# Reading a minibinder interface, one mutation at a time

Our target was a DUF985 domain-containing protein: MHPKAHRLIDEFRLQPHPEGGWYRETYRSPDRVTTARGTVRSATTSIYFLLTSDRFSAFHRLESDETWHFYRGDDVTVELIAPSGIHEARRLGAAEMLQTTIPGATYFAAHVDAPDGYALVGCDVAPGFEFADFQLTTRSMLTAAYPQYGPLIARYTR

Our starting design was this 65-residue minibinder: MRGLSPRDRRRRRRLADEALARWTQLQKEYKEYERKNPGEPDSPEGIRMQRQIREIFNYLARLLA

Modelled complex:
Amino acid sequence: MHPKAHRLIDEFRLQPHPEGGWYRETYRSPDRVTTARGTVRSATTSIYFLLTSDRFSAFHRLESDETWHFYRGDDVTVELIAPSGIHEARRLGAAEMLQTTIPGATYFAAHVDAPDGYALVGCDVAPGFEFADFQLTTRSMLTAAYPQYGPLIARYTR
Amino acid sequence: MRGLSPRDRRRRRRLADEALARWTQLQKEYKEYERKNPGEPDSPEGIRMQRQIREIFNYLARLLA
Repeated sequence: MHPKAHRLIDEFRLQPHPEGGWYRETYRSPDRVTTARGTVRSATTSIYFLLTSDRFSAFHRLESDETWHFYRGDDVTVELIAPSGIHEARRLGAAEMLQTTIPGATYFAAHVDAPDGYALVGCDVAPGFEFADFQLTTRSMLTAAYPQYGPLIARYTR
Repeated sequence: MRGLSPRDRRRRRRLADEALARWTQLQKEYKEYERKNPGEPDSPEGIRMQRQIREIFNYLARLLA
């Protein structure tokens, strides 16, 4: 693991995430909203999210929108498969996009572009994150849904 | 799983697969609870189910770390 990543994990009290990487929730709004699905959620939640080159953020999906904010480190590529089935790649970094919003119900994954690097981002979810809304996908499920993206899916699944 | 023997890597993979299956099942149960009880995520039952999901989530994260 990159030495700066070790320090950031300790400094920001980050814990492992099942998608890959490390996170900590920094804010959860006390305001509640009813989502379009009829569920009750916090108005917004925010996390720190840290990713290193020796890992990836595996394909996952949320019910809500998630905005990524680049803070420091190396460039990050985010791979998106929209509900329509269209694939798109986005790059965050100091000289790339500083922020991007992944719409709800999008499958997405990420990696750090540098071969021995790290990235620290902020992730805001609105309406707020609940574990019940998070789906870590399997290789078999995604491959069945999107057989045209076999190599992409294999790269970002366990 | 870096530094583990092949046997230990296979064991952790099996545990992770089991945890993922349990997590998926708990999520289905919670979604059914929400469908039947809209607007009640903070009921004692809702809190218990969310805690169970969170605990499996964290366990899975450690297995995959």

The binder laid two helices across the site. One part of that target surface was a hydrophobic patch including F131, A132 and F134. Another ran through P16, H17 and P18, and a third held R32, T39, V40 and R41.

All the structures and binding effects here were computed, and it would take experiments to confirm them. Each step was compared with the parent, meaning the best design up to that point.

## L60K

We begin on the binder's second helix, where L60K was predicted to bind more weakly. The leucine had rested against target P18. Lysine hydrogen-bonded to that proline's backbone instead, while binder L64 lost touch with P18 and binder F57 with target Y23. The new bond apparently could not repay the lost nonpolar packing.

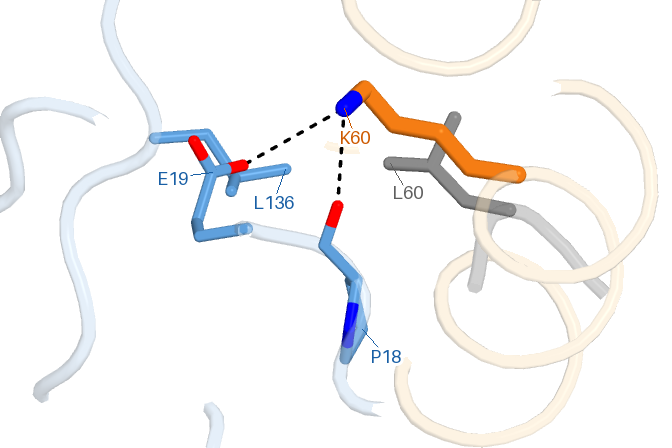
L60K beside target P18, E19 and L136, with the old side chain in gray, the new one in orange and target residues in blue. Dashes in these pictures mark polar contacts in a single prediction; some don't hold up in repeat predictions, and the text doesn't count them.

## R54H

On the same helix, R54H left predicted binding about the same. Histidine lay against target F131, as arginine had, which suggested that this contact needed neither arginine's length nor its full positive charge.

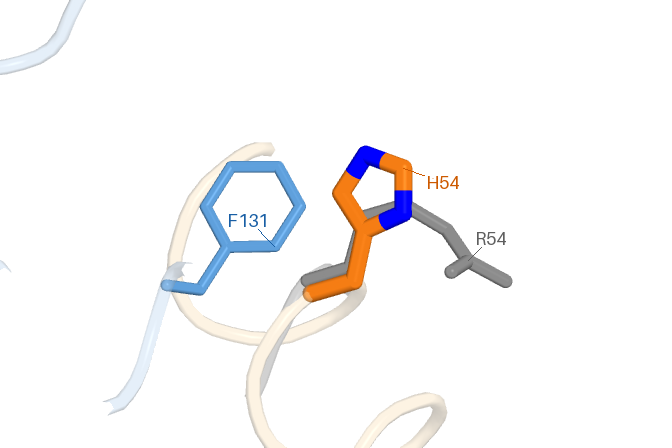
R54H beside target F131.

## Q50Y

One turn earlier, Q50Y made no appreciable difference to predicted binding. Glutamine had only grazed target E130, whereas tyrosine hydrogen-bonded to it and leaned on both E130 and F131. Elsewhere, binder W23 picked up target Q135 and binder F57 let go of target Y23. The interface looked richer around the new ring, but there was no net benefit.

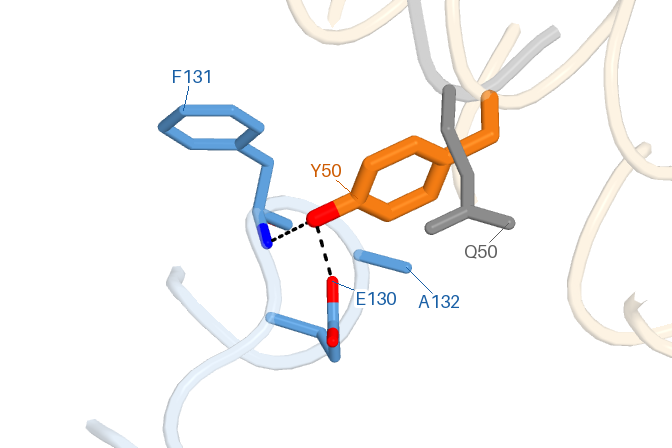
Q50Y with target E130, F131 and A132.

## Y30N

Over on the first helix, Y30N brought a predicted loss. The tyrosine had covered target A132, which the shorter, polar asparagine hardly reached. An alanine offers only a methyl group, so the binder probably had to supply the reach and the nonpolar surface.

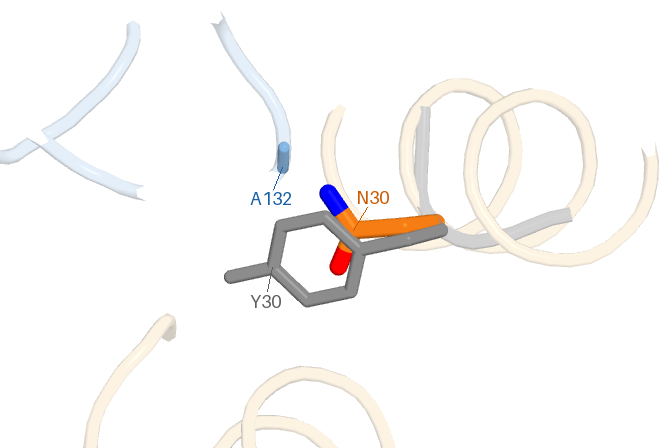
Y30N beside target A132.

## R54D

Back on the second helix, the R54D variant was predicted to bind more weakly. Aspartate still touched target F131, but binder F57 lost its contact with target F134. Since histidine had been tolerated, losing arginine was unlikely to be the whole story. More plausibly, a short, negatively charged side chain made a poor neighbor for an aromatic ring flanked by acidic target E130.

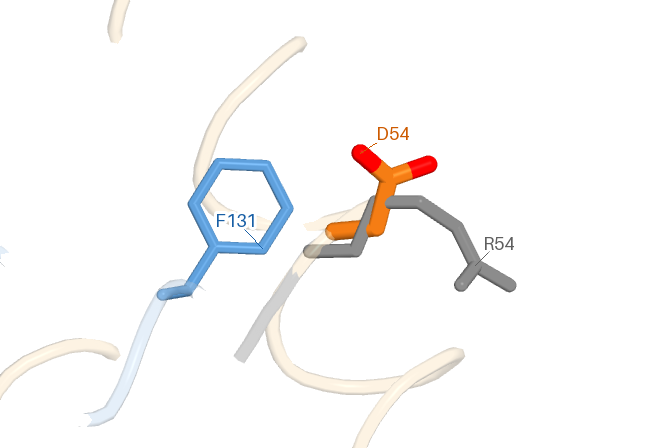
R54D beside target F131.

## E34S

E34S, late in the first helix, gave a predicted loss. Glutamate had formed a salt bridge with target R41 and nestled against T39. Serine, short and uncharged, kept no lasting contact with the target. Both interactions went at once, so this step alone could not tell us which mattered more.

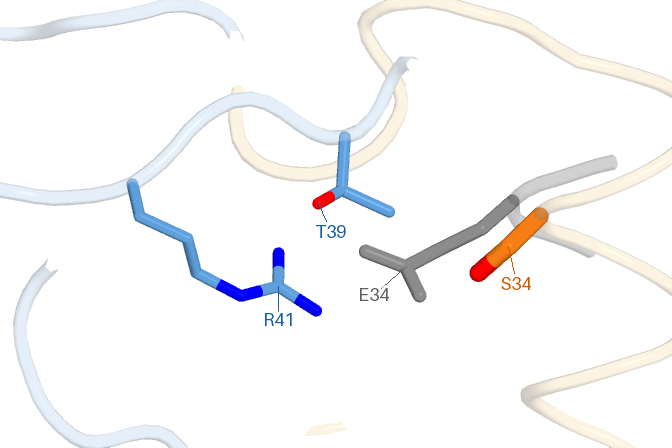
E34S with target T39 and R41.

## A61V

Near the end of the second helix, A61V was predicted to bind more weakly. Alanine had sat against target P16, H17 and P18. The valine variant could not be placed on the target with confidence, so its contacts were uncertain. A reasonable inference was that the branched side chain needed more room than this spot allowed.

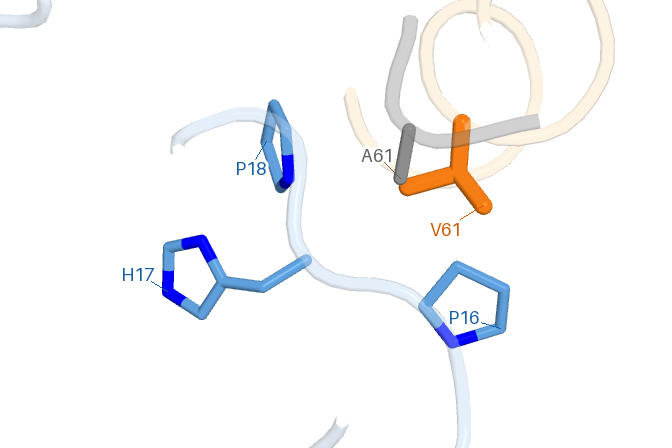
A61V with target P16, H17 and P18.

## L20F

With L20F, on the first helix, predicted binding was essentially unchanged. Leucine had just brushed target L136 and T138, and the larger phenylalanine settled against both. Binder R2 also came near target R55, a meeting of like charges. Either that offset the extra packing or the packing was worth little.

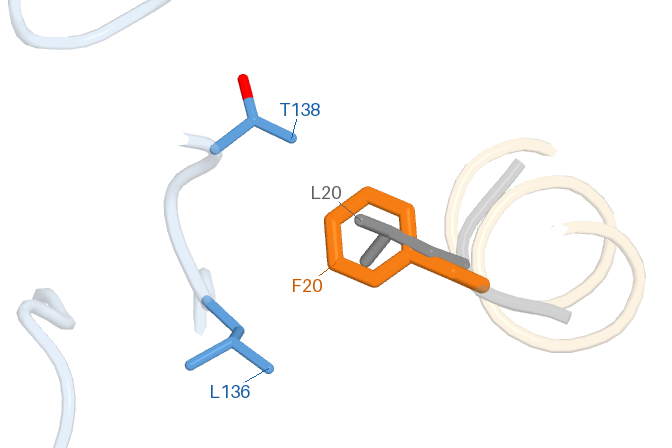
L20F with target L136 and T138.

## F57N

F57N, in the second helix, left predicted binding roughly where it was. That deserves a pause, because phenylalanine had touched target H17, P18, Y23, F131 and F134, while asparagine kept only P18 and F131. Binder L60 and L64 also lost P18, although binder W23 gained target Q135. The contacts did not explain why so much packing could go at so little cost.

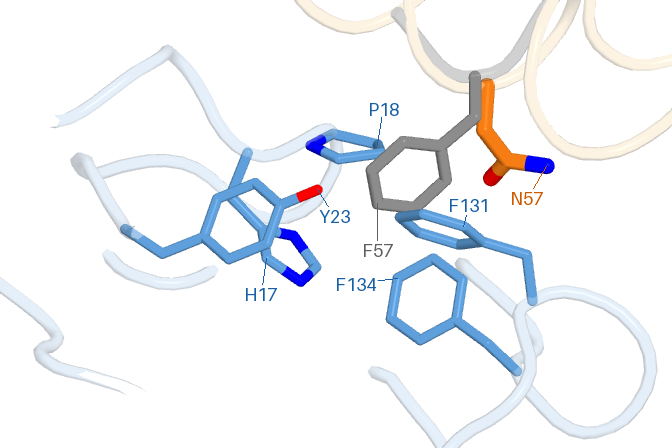
F57N among target H17, P18, Y23, F131 and F134.

## Y30F

Returning to the first helix, Y30F was neutral for predicted binding. Phenylalanine covered target A132 just as tyrosine had. Set this beside the loss with asparagine, and the useful part of the tyrosine appeared to be its ring, with the hydroxyl dispensable.

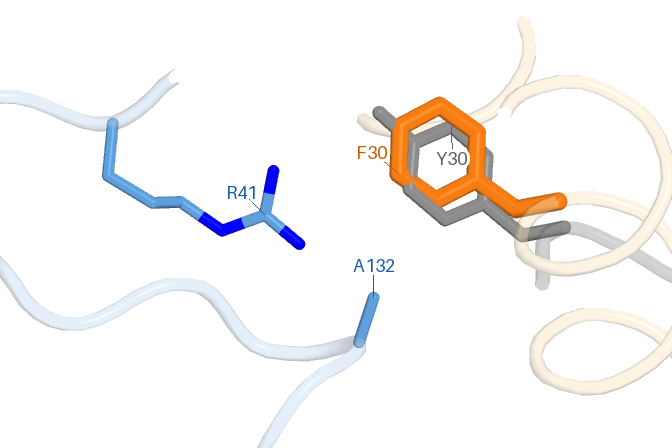
Y30F with target R41 and A132.

## A61L

A61L produced a large predicted loss. Where alanine had fitted against target P16, H17 and P18, leucine left us without a trustworthy model of the complex. Valine had hurt and the bigger leucine hurt more, as we would expect if the second helix needed to approach the target very closely here.

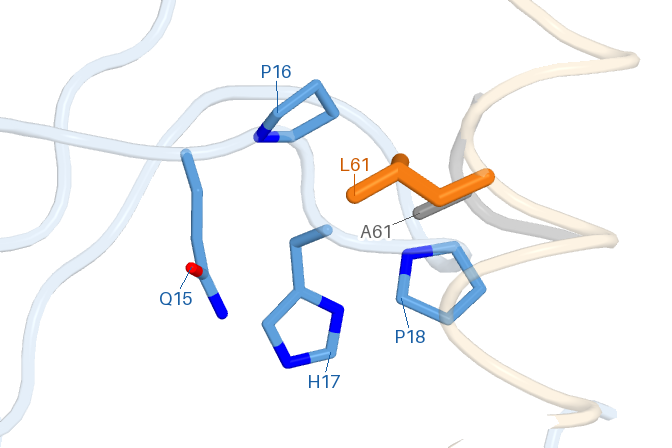
A61L, with the variant laid onto the earlier design's pose, beside target Q15, P16, H17 and P18.

## L20M

Predicted binding hardly moved with L20M. The flexible methionine reached target L136, improving on leucine's glancing touch, but made no steady contact with T138. With leucine, phenylalanine and methionine all about equal, this first-helix position seemed indifferent to the exact shape of its hydrophobic side chain.

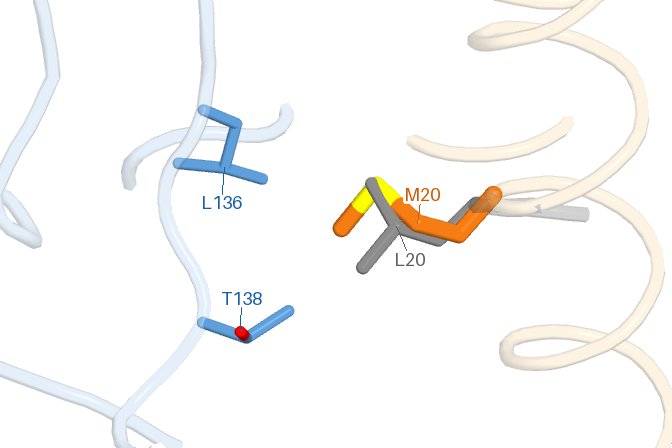
L20M with target L136 and T138.

## E34Y

The E34Y variant was predicted to bind more weakly. Tyrosine lay against target G38 and T39 and hydrogen-bonded to their backbone, but the salt bridge to target R41 was gone, as was the contact between binder F57 and target Y23. Notice that serine and tyrosine both lost out, although tyrosine kept the T39 contact. That pointed to the charge pair as glutamate's likely contribution.

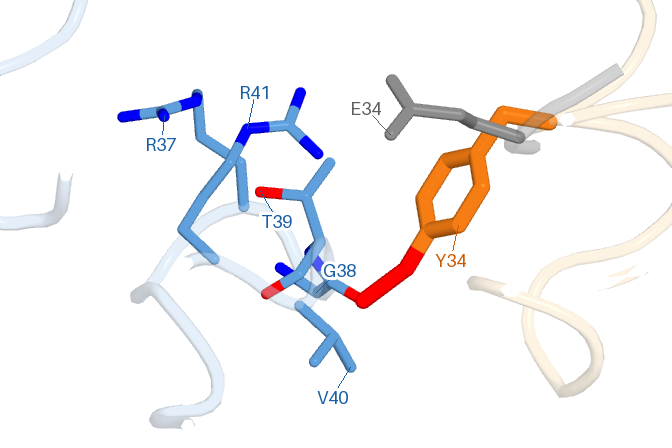
E34Y with target R37, G38, T39, V40 and R41.

## R54Q

R54Q had little effect on predicted binding. Glutamine took over arginine's contact with target F131. This position had now accepted arginine, histidine and glutamine, and only aspartate had incurred a cost. Positive charge seemed optional, while negative charge, short reach or both seemed unwelcome.

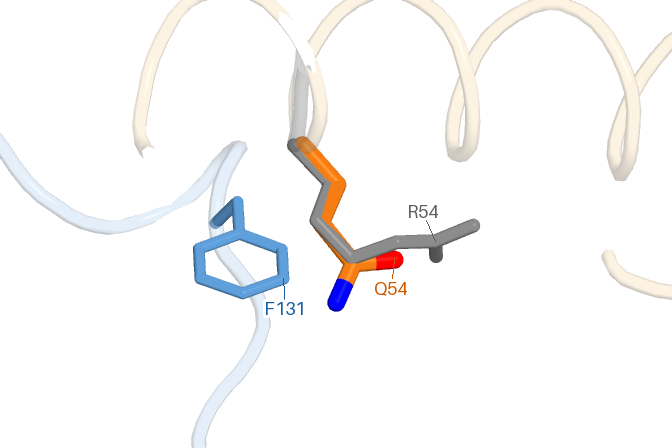
R54Q beside target F131.

## I53L

With I53L, the design was predicted to bind more tightly, and it became the new parent. Both isomers sat against target F131 from the second helix, and the only other change was that binder A65 lost contact with target P16. So the contacts offered no clear explanation. Leucine branches farther from the backbone and generally suits a helix better, which may have helped it fit.

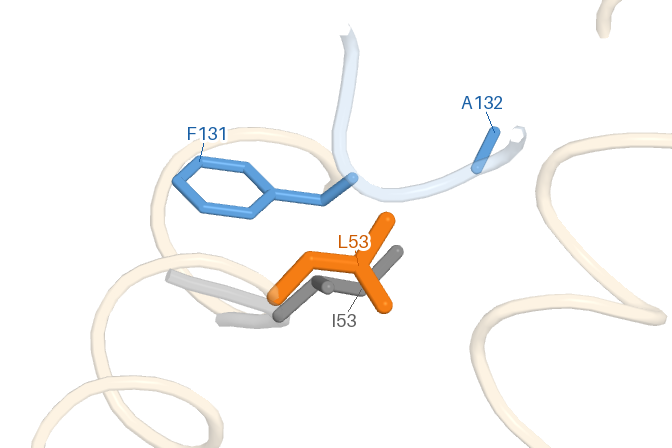
I53L with target F131 and A132.

## W23L

Added to the I53L parent, W23L delivered a predicted gain and was carried forward too. The first-helix tryptophan had pressed against target F131 and F134, yet leucine made no consistent target contact at all. Meanwhile, binder Q27 gained packing against target A132, binder A65 regained target P16, and binder L64 lost target R158. Perhaps removing the bulky ring let its neighbors settle more comfortably, but that remained an inference.

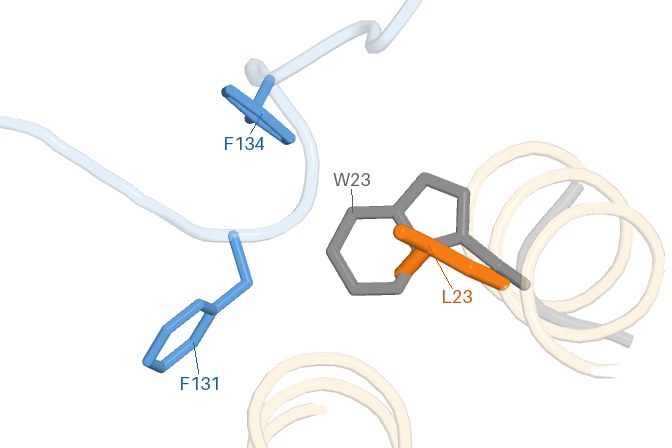
W23L with target F131 and F134.

## Q50K

On the parent carrying I53L and W23L, Q50K left predicted binding much as before. Glutamine had skimmed target E130 and F131. Lysine formed no salt bridge with E130 and instead lay near the positively charged target R32. Binder R2 lost both its salt bridge to target D54 and its unfavorable proximity to target R55. As with tyrosine, changing position 50 seemed to matter little.

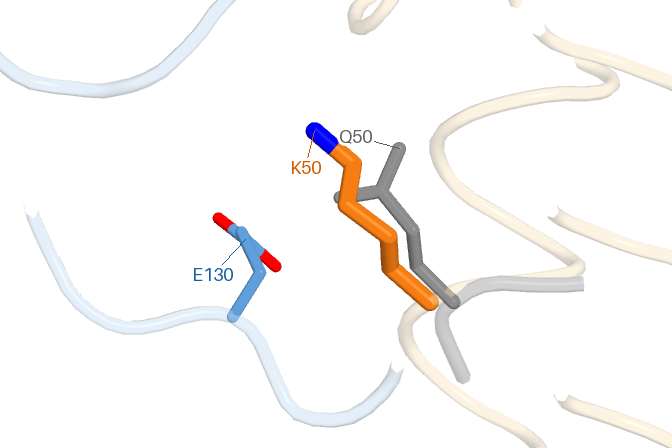
Q50K beside target E130.

## L64K

At the tip of the second helix, L64K led to a predicted loss. Lysine preserved leucine's contact with target P18 and added L136, but it brought a positive charge close to target R158. The salt bridge from binder R2 to target D54 also disappeared. Because that bridge had been lost harmlessly with Q50K, repulsion from R158 was the likelier culprit.

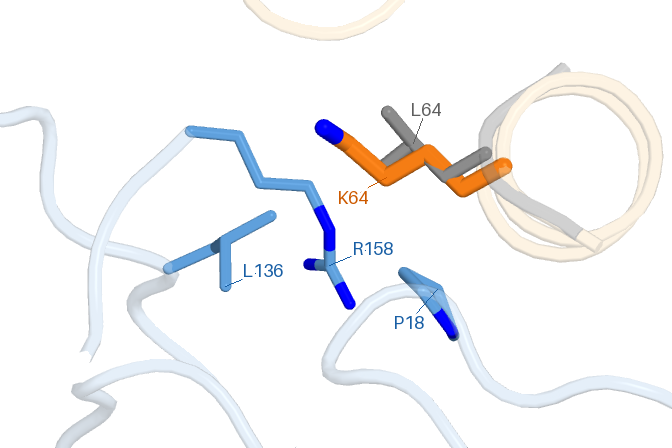
L64K with target P18, L136 and R158.

## R13E

R13E, early in the first helix, produced no clear shift in predicted binding. Arginine had only fleetingly approached target R158. Reversing the charge might have created a salt bridge, but glutamate made no stable target contact. This position was probably too peripheral for its charge to count.

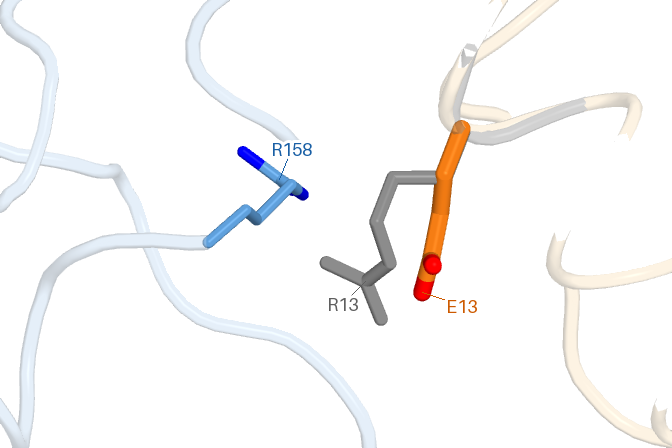
R13E beside target R158.

## The design with I53L and W23L

The best design overall carried just I53L and W23L. It was predicted to bind far more tightly than the starting design, with a confidently modelled interface.

Here is its sequence: MRGLSPRDRRRRRRLADEALARLTQLQKEYKEYERKNPGEPDSPEGIRMQRQLREIFNYLARLLA

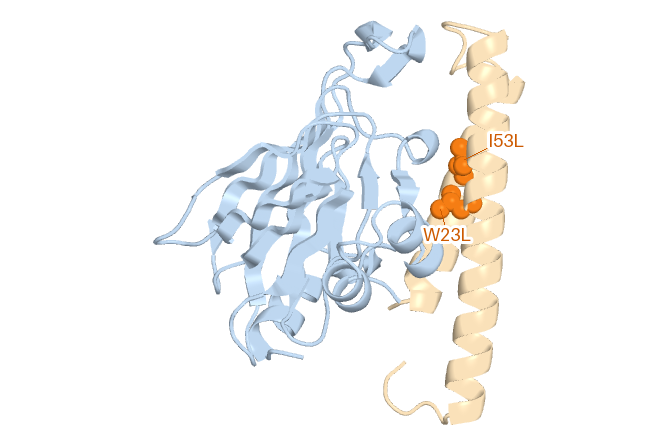
The whole final complex, with the target in pale blue, the binder in pale orange and the side chains that differ from the start as orange spheres.

## What this target wants from a binder

Around the target's F131, A132 and F134 patch, the predictions favored fit over bulk. They preferred leucine to isoleucine at binder position 53, which ended up against A132, and, with that in place, leucine to tryptophan at 23. Position 30 did best with an aromatic ring, either tyrosine or phenylalanine. Binder Q27 hydrogen-bonded to the backbone of target F131 and F134, though it was never varied. Binder F57 spanned this patch and the target's P18 region, yet asparagine was tolerated there, so its broad contacts did not prove it essential.

Against target P16, H17 and P18, the predictions favored a small residue at binder position 61, where alanine beat both valine and leucine. They also favored keeping leucine at 60 and 64. Across from target R41, they favored glutamate at binder position 34. A further salt bridge, from binder D42 to target R32, was present but untested. Positions 13, 20 and 50 tolerated the substitutions tried.

What the predictions discouraged was added bulk at 61, lysine at 60 or 64, aspartate at 54, asparagine at 30 and giving up the acid at 34. Above all, they gave no reward for contacts alone: several mutations added contacts without helping, and one of the gains came from a side chain that stopped touching the target.